The starting design was a helical minibinder of 73 residues, modelled against a DUF3833 family protein from Bradyrhizobium.

Target sequence: MVIDAFAGTTPVFLPEQFFIGRLEGWAVVESLVGGLLKRATITAHGELDADTDTVVLTETYTFDDGHSDTLRWTIHKLSEGQYIGHENRLEGEATGEQAGCAFHWKYTRDTPQGDGKSFKLNFDDWSYAIDDRACIVRGSAGRAGIPFATAHVTYRKL

Starting binder sequence: DIDLEDDGERGKALRSFSKYLGKLIYGEEDNEEARRIAIAIYNTDDRELAAKLIALALMDAEEFKRELKKVEQ

Co-folded model of the target and the binder:
Amino acid sequence: MVIDAFAGTTPVFLPEQFFIGRLEGWAVVESLVGGLLKRATITAHGELDADTDTVVLTETYTFDDGHSDTLRWTIHKLSEGQYIGHENRLEGEATGEQAGCAFHWKYTRDTPQGDGKSFKLNFDDWSYAIDDRACIVRGSAGRAGIPFATAHVTYRKL
Amino acid sequence: DIDLEDDGERGKALRSFSKYLGKLIYGEEDNEEARRIAIAIYNTDDRELAAKLIALALMDAEEFKRELKKVEQ
Repeated sequence: MVIDAFAGTTPVFLPEQFFIGRLEGWAVVESLVGGLLKRATITAHGELDADTDTVVLTETYTFDDGHSDTLRWTIHKLSEGQYIGHENRLEGEATGEQAGCAFHWKYTRDTPQGDGKSFKLNFDDWSYAIDDRACIVRGSAGRAGIPFATAHVTYRKL
Repeated sequence: DIDLEDDGERGKALRSFSKYLGKLIYGEEDNEEARRIAIAIYNTDDRELAAKLIALALMDAEEFKRELKKVEQ
């Protein structure tokens, strides 16, 4: 999938608009070989710092086993359709591209597993606007560049 | 069943996983036995077991190697 395939599509997805306010979400993570790996609910809250064109987004995933993982993102719009982000467990920076209804977000994060262990996982997430209040996400998760899982996520603005 | 010639996402993942296992187990990316192991894991009927084996290989390589030695007996 390449971002240019979505040029001119609607509704337009802008992270600096969609992620503002309170959101809830739901995730199913499956293996590439078809097994269920994890399920989670998501709560999120985003605020725009208009002075710096930056979204501060806090997300909390609550998994079926009861563990949770909270991410506090800063997402900077560099130029039209170009974004970078930071989070305290990242290896390097997150990078983002936007066109039309699509937002492509990539990062490597030291990801807690709920049992006291954590691993650097590679995430490659595609978000698609349904309307101004909802989106779907298809994420790919890998380890050492080897993909092993797909996440299916829905977000809804409250 | 999936094989190394599949041109979809699963086929690409299988080829990458095969090279990873080759390096992990035998010290060489191009290894026939590693390819067989990768294919067998990807085609295991118990999909939860297959998913667990892939995760084990990627995240707990020493335990994965121990489990392989048990199976080889």

The binder lay across a patch of target strands and loops. Along its first helix, E9 formed a salt bridge with target R138, R10 hydrogen-bonded to the backbone of target L32, and S16, F17 and Y20 gathered around target I146. Binder Y42 in helix 2, with R47 and I54 in helix 3, rested against V33 in a target loop. Further along helix 3, L58 met target R143, I146 and F148, while M59 lay on target F119 and F148. All structures and outcomes here were computed, and no binding was measured.

The first mutant combined S16→R and I25→L, both in helix 1, and was a better predicted binder. The arginine kept serine's contact with target I146 and also reached the backbone of target G145 with a hydrogen bond, while binder A13 settled against target P147. Position 25 had no consistent target contact in either form, so R16 seemed the likelier contributor, though the two were not tested apart. Both were carried forward.

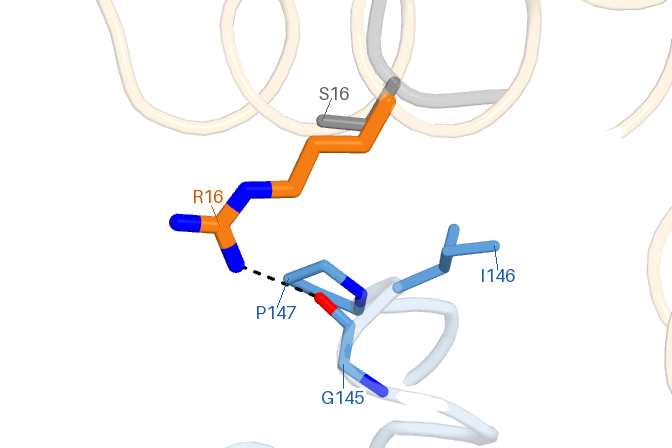
S16→R beside target G145, I146 and P147, with the old side chain in gray, the new one in orange and target residues in blue. Each close-up shows one of several predicted models, with close polar atoms joined by dashes; the description keeps to bonds found in a majority of the models.

E9→M with A13→S left the modelled interaction about as strong as in the best design so far. Methionine gave up the salt bridge to target R138 for nonpolar contact with target L32 and P147, and serine added a hydrogen bond to the P147 backbone. Binder F17 also lost contact with target I146. Gains and losses may have cancelled, and neither replacement was kept.

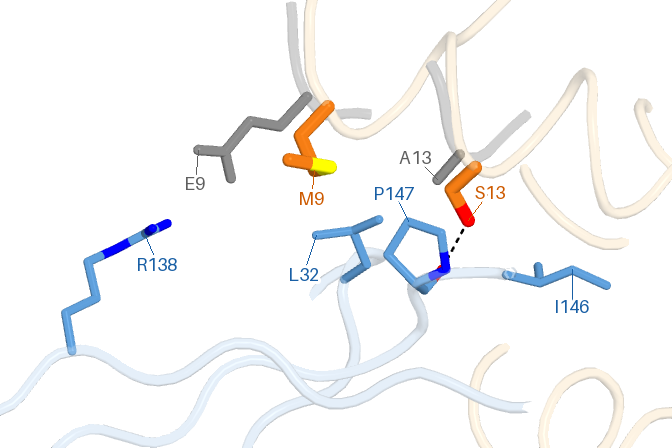
A13→S and E9→M, with target L32, R138, I146 and P147.

Pairing E9→Q with L58→M was predicted to destabilize the complex severely. The binder could no longer be placed reliably, leaving only the old contacts to reason from. Glutamine removed the charge facing target R138, and methionine put a longer, more flexible chain where leucine had fitted against target R143, I146 and F148. Either could have mattered, and the mutant was dropped.

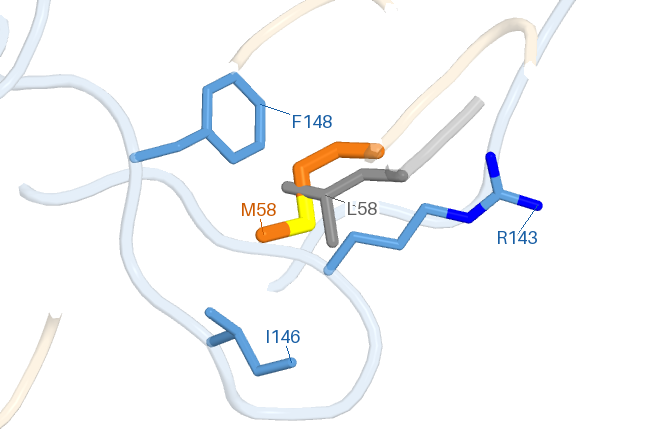
L58→M near target R143, I146 and F148.

The mutant carrying R16→K, R47→F and A51→V was a far poorer predicted binder and was discarded. Its position on the target was uncertain. The two arginines had hydrogen-bonded to the target backbone, R16 at G145 and R47 at V33, something a phenylalanine side chain cannot do. Binder A51 had just grazed target S31, V33, G34 and L37, so a branched valine may have crowded that stretch.

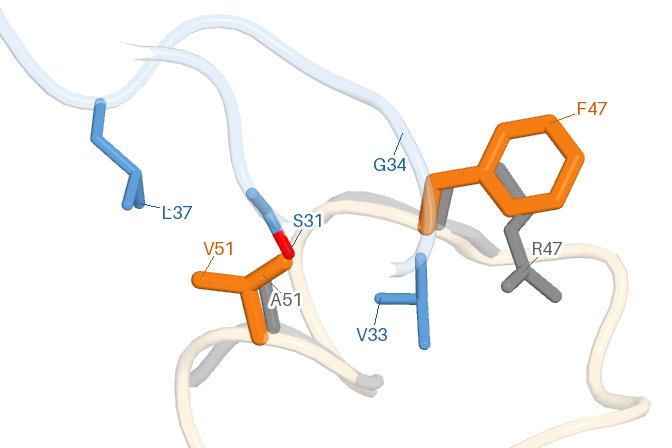
R47→F and A51→V laid onto the earlier design's pose, with target S31, V33, G34 and L37.

With R10→P and L58→Q, the modelled interaction became much weaker, and no dependable binding arrangement emerged. Proline cannot reproduce arginine's hydrogen bond to target L32 and tends to disrupt helices. Glutamine brought a polar amide to a site bordered by the nonpolar target I146 and F148. Both were plausible causes, and neither was retained.

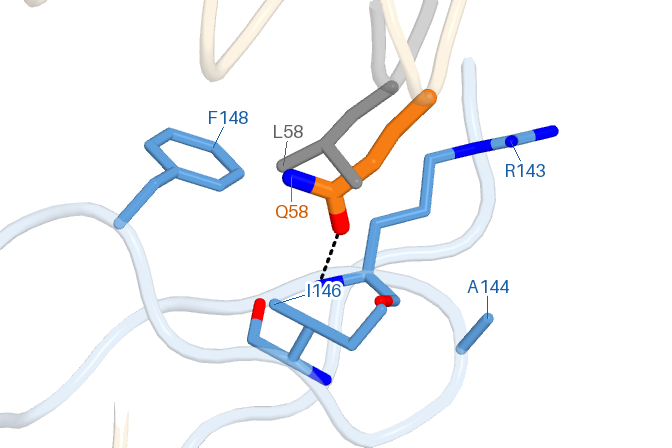
L58→Q alongside target R143, A144, I146 and F148.

A51→V together with M59→Y was predicted to destabilize the complex greatly, and the pair was set aside. No new contacts could be trusted. Tyrosine's ring and hydroxyl might have fitted poorly where methionine had lain on target F119 and F148. However, valine at 51 had now appeared in two much poorer predicted binders, which strengthened the suspicion of crowding there.

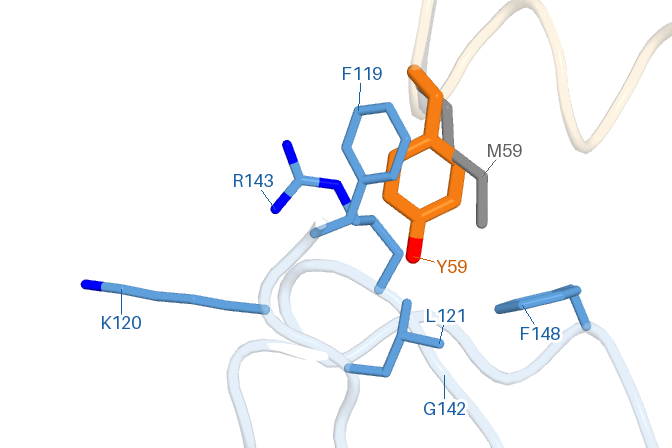
M59→Y laid onto the earlier design's pose, near target F119, L121, R143 and F148.

The single replacement E72→M, in helix 4, strengthened the modelled interaction. Neither glutamate nor methionine made lasting contact with the target, so the contacts did not explain the gain. M72 joined R16 and L25 in the best design so far.

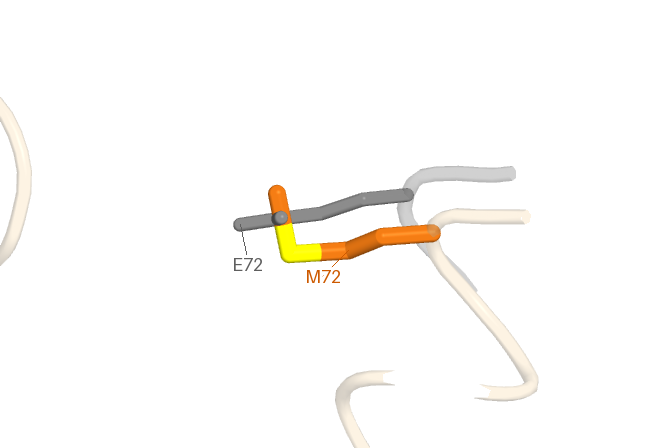
E72→M, with no target residue close enough to be drawn.

Next, R10→D, A55→D and K69→E produced a much poorer predicted binder. D10 lost arginine's contact with target L32, D55 only brushed target F148, and position 69 stayed out of the interface. The binder shifted, breaking the salt bridge from E9 to target R138 and lifting Y42 and I54 off target V33, despite new contacts with target G145 and L121. Carboxylates are costly to strip of water, which may have made them poor neighbours for these nonpolar surfaces. None of the replacements was kept.

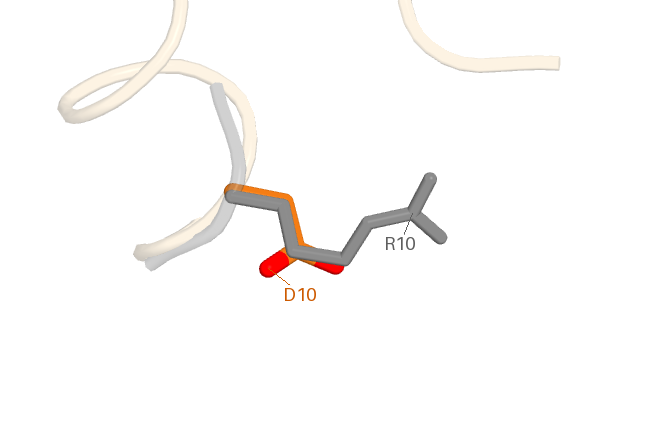
R10→D with the old binder laid onto the new pose, and no target residue near enough to be drawn.

F17→Y, A55→I and M59→F were together predicted to stabilize the complex. Isoleucine reached target F148, which alanine had not. F59 kept methionine's partners, target F119 and F148, and extended to target L121 and R143. Y17 stayed on target I146, and binder Y20 gained target A144, although R16 and L58 drew away from I146 and L58 lost its backbone hydrogen bond to target R143. Fuller coverage of the hydrophobic patch probably outweighed these losses. All three replacements were adopted.

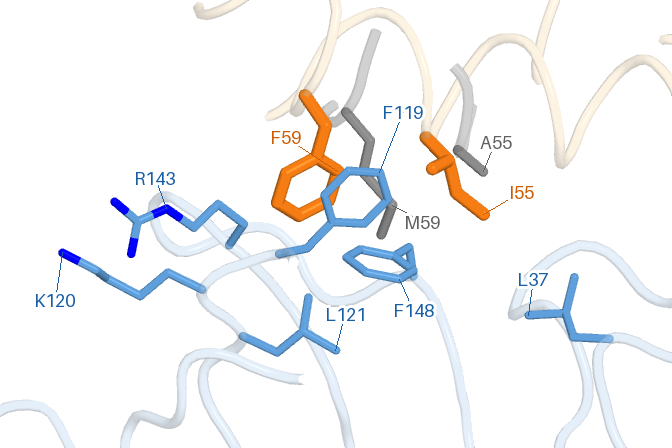
M59→F and A55→I facing target L37, F119, L121, R143 and F148.

On its own, A13→S made no appreciable difference to predicted binding. Serine stayed against target P147 and hydrogen-bonded to its backbone. Binder E9 picked up target S140 and P147, while Y20 let go of target A144. A new hydrogen bond often only replaces one made with water, which may be why nothing was gained. Alanine remained.

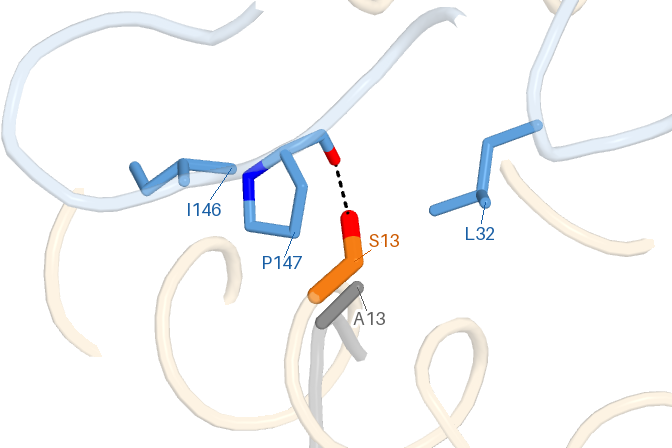
A13→S beside target L32, I146 and P147.

The modelled interaction was essentially unchanged by R47→K. Lysine lost arginine's hydrogen bond to the backbone of target V33 and only skimmed V33 and G34, suggesting that the bond had contributed little. The best design so far retained R47.

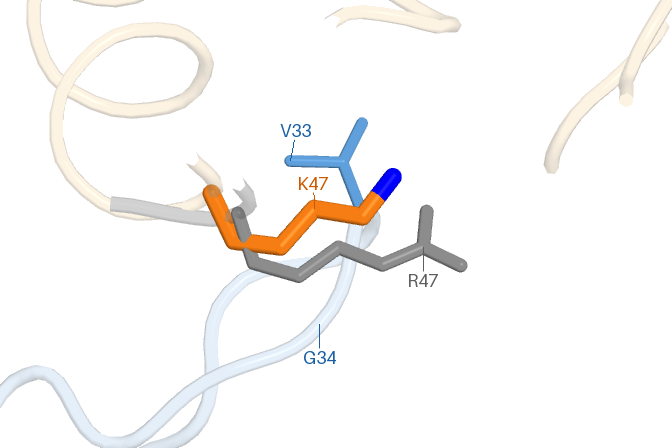
R47→K next to target V33 and G34.

Combining A13→L, A51→K and I54→V weakened the modelled interaction sharply, and the binder had no trustworthy placement. Two small alanines had been enlarged, one against target P147 and the other near target S31, V33 and L37, while the side chain at 54, which had rested on V33, was shortened. Crowding was a reasonable explanation, but no one replacement could be blamed. All were dropped.

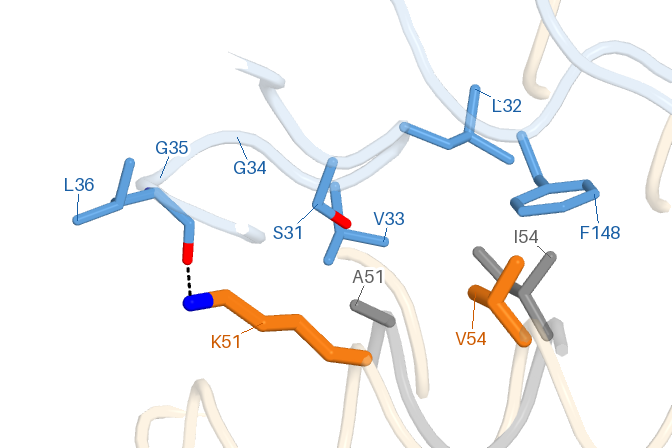
A51→K and I54→V by the target stretch from S31 to L36 and target F148.

K12→R, R47→K and I55→W gave a better predicted binder, which became the best design so far. Where isoleucine had touched only target F148, tryptophan's broad ring spanned target F119, L121 and F148. Position 12 had no regular target partner before or after, and R47→K had been neutral alone. This pointed to W55 as the probable source of the gain, though it was never isolated.

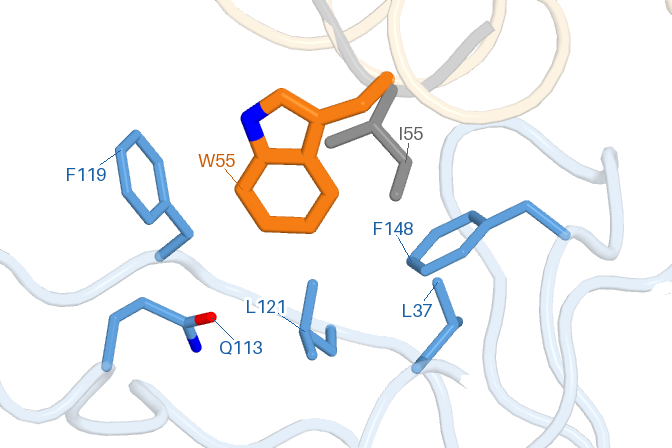
I55→W among target L37, Q113, F119, L121 and F148.

A mutant with Y17→F, F59→M and K65→E was predicted neither to stabilize nor to destabilize the complex, and was not kept. Positions 17 and 59 held the same target partners, and position 65 remained outside the interface. Binder W55 lost target L121, while L58 regained its backbone hydrogen bond to target R143. With tryptophan at 55, an aromatic ring at 59 appeared dispensable.

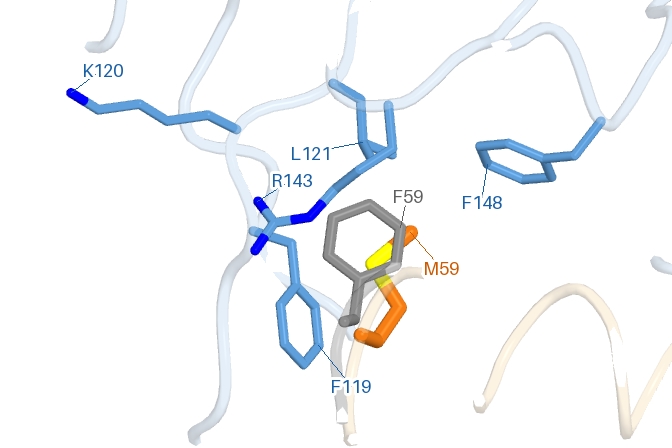
F59→M against target F119, K120, L121, R143 and F148.

After R10→E, K47→R and W55→D, the modelled interaction was far weaker. E10 lost hold of target L32, R47 only grazed target V33, and D55 exchanged tryptophan's broad coverage for a glancing touch on target F148. As in the earlier mutant with acids at 10 and 55, the binder moved, parting E9 from target R138, and Y42 and I54 from target V33. The repetition suggested that negative charge was unwelcome at one or both positions. The mutant was discarded.

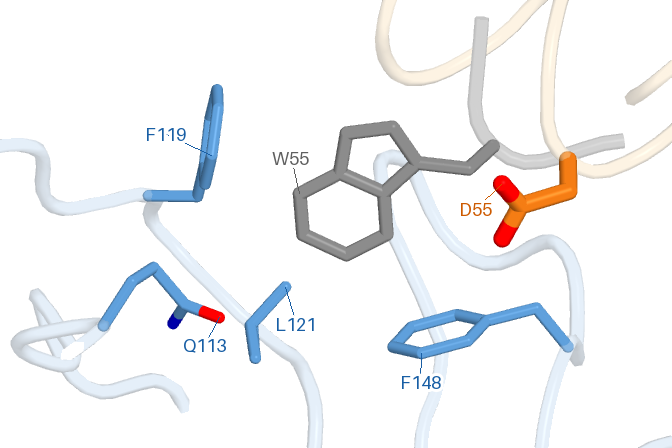
W55→D with target Q113, F119, L121 and F148.

E9→Q, R10→V and R16→Q yielded a comparable predicted binder and were not carried forward. Q9 stayed on target L32 and replaced the salt bridge to target R138 with a hydrogen bond. V10 and Q16 lost their respective backbone hydrogen bonds to target L32 and G145, keeping only faint contact. These charges therefore seemed inessential, which cast more suspicion on L58→M in its earlier pairing with E9→Q.

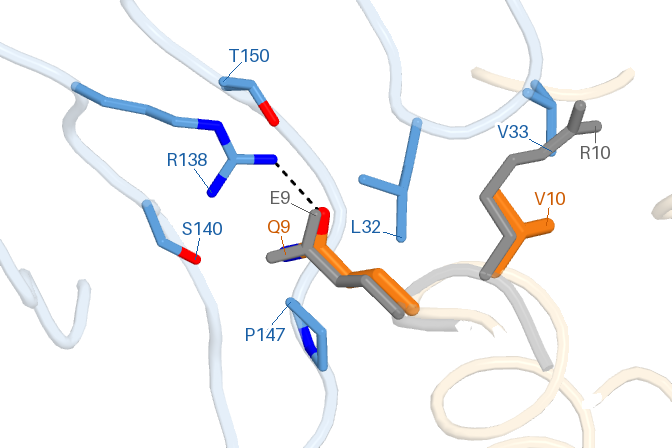
E9→Q and R10→V near target L32, V33, R138, S140 and P147.

R10→E with F59→M was predicted to destabilize the complex, and neither was kept. Glutamate still lay against target L32 but lacked the backbone hydrogen bond. M59 kept phenylalanine's partners, and binder W55 again lost target L121. Since M59 and V10 had each appeared in neutral mutants, negative charge at 10 was a likelier cause than the missing bond.

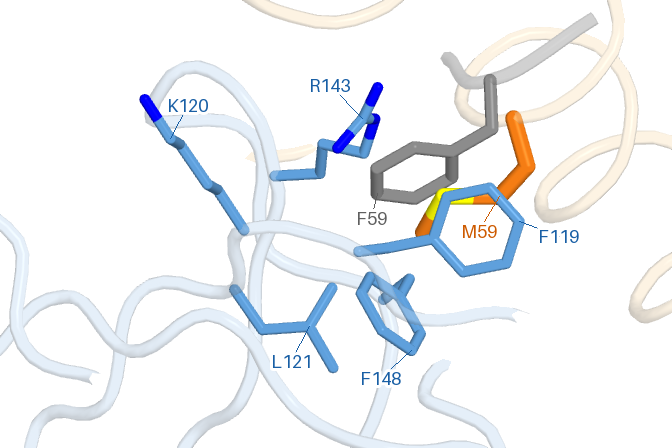
F59→M beside target F119, K120, L121, R143 and F148.

The best design overall was the one reached with K12→R, R47→K and I55→W. It also carried S16→R, F17→Y, I25→L, M59→F and E72→M. It was a far better predicted binder than the starting design, with a confidently modelled interface.

Final binder sequence: DIDLEDDGERGRALRRYSKYLGKLLYGEEDNEEARRIAIAIYNTDDKELAAKLIWLALFDAEEFKRELKKVMQ

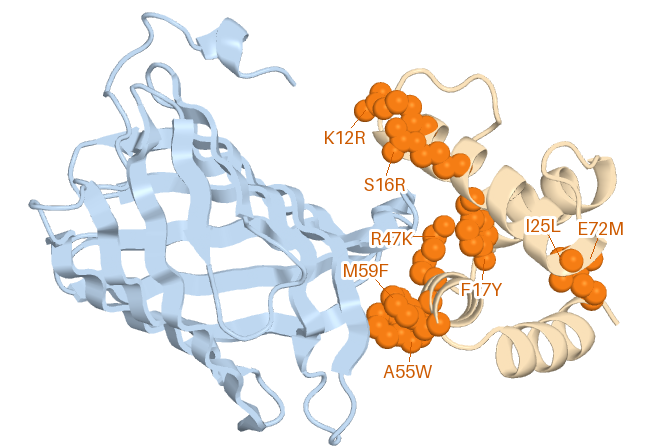
The final complex, with the target in pale blue, the binder in pale orange and side chains that differ from the start as orange spheres.

Above all, the predictions favored generous hydrophobic coverage of target F119, L121 and F148 by helix 3, with tryptophan at binder position 55, phenylalanine or methionine at 59, and leucine retained at 58. Around this core, an aromatic residue at 17 and Y20 covered target I146, while Y42 and I54 held target V33. Small side chains appeared to suit the close approaches: alanine or serine at 13, against target P147, and alanine at 51.

The polar contacts were more forgiving. Glutamate or glutamine at binder position 9 could face target R138, and the predictions accepted arginine or valine at 10, arginine or glutamine at 16, and arginine or lysine at 47. They disfavored mutants with acids at 10 or 55, proline at 10, larger residues at 51, or methionine or glutamine at 58. Those warnings all came from combined replacements, so they mark likely hazards rather than isolated effects.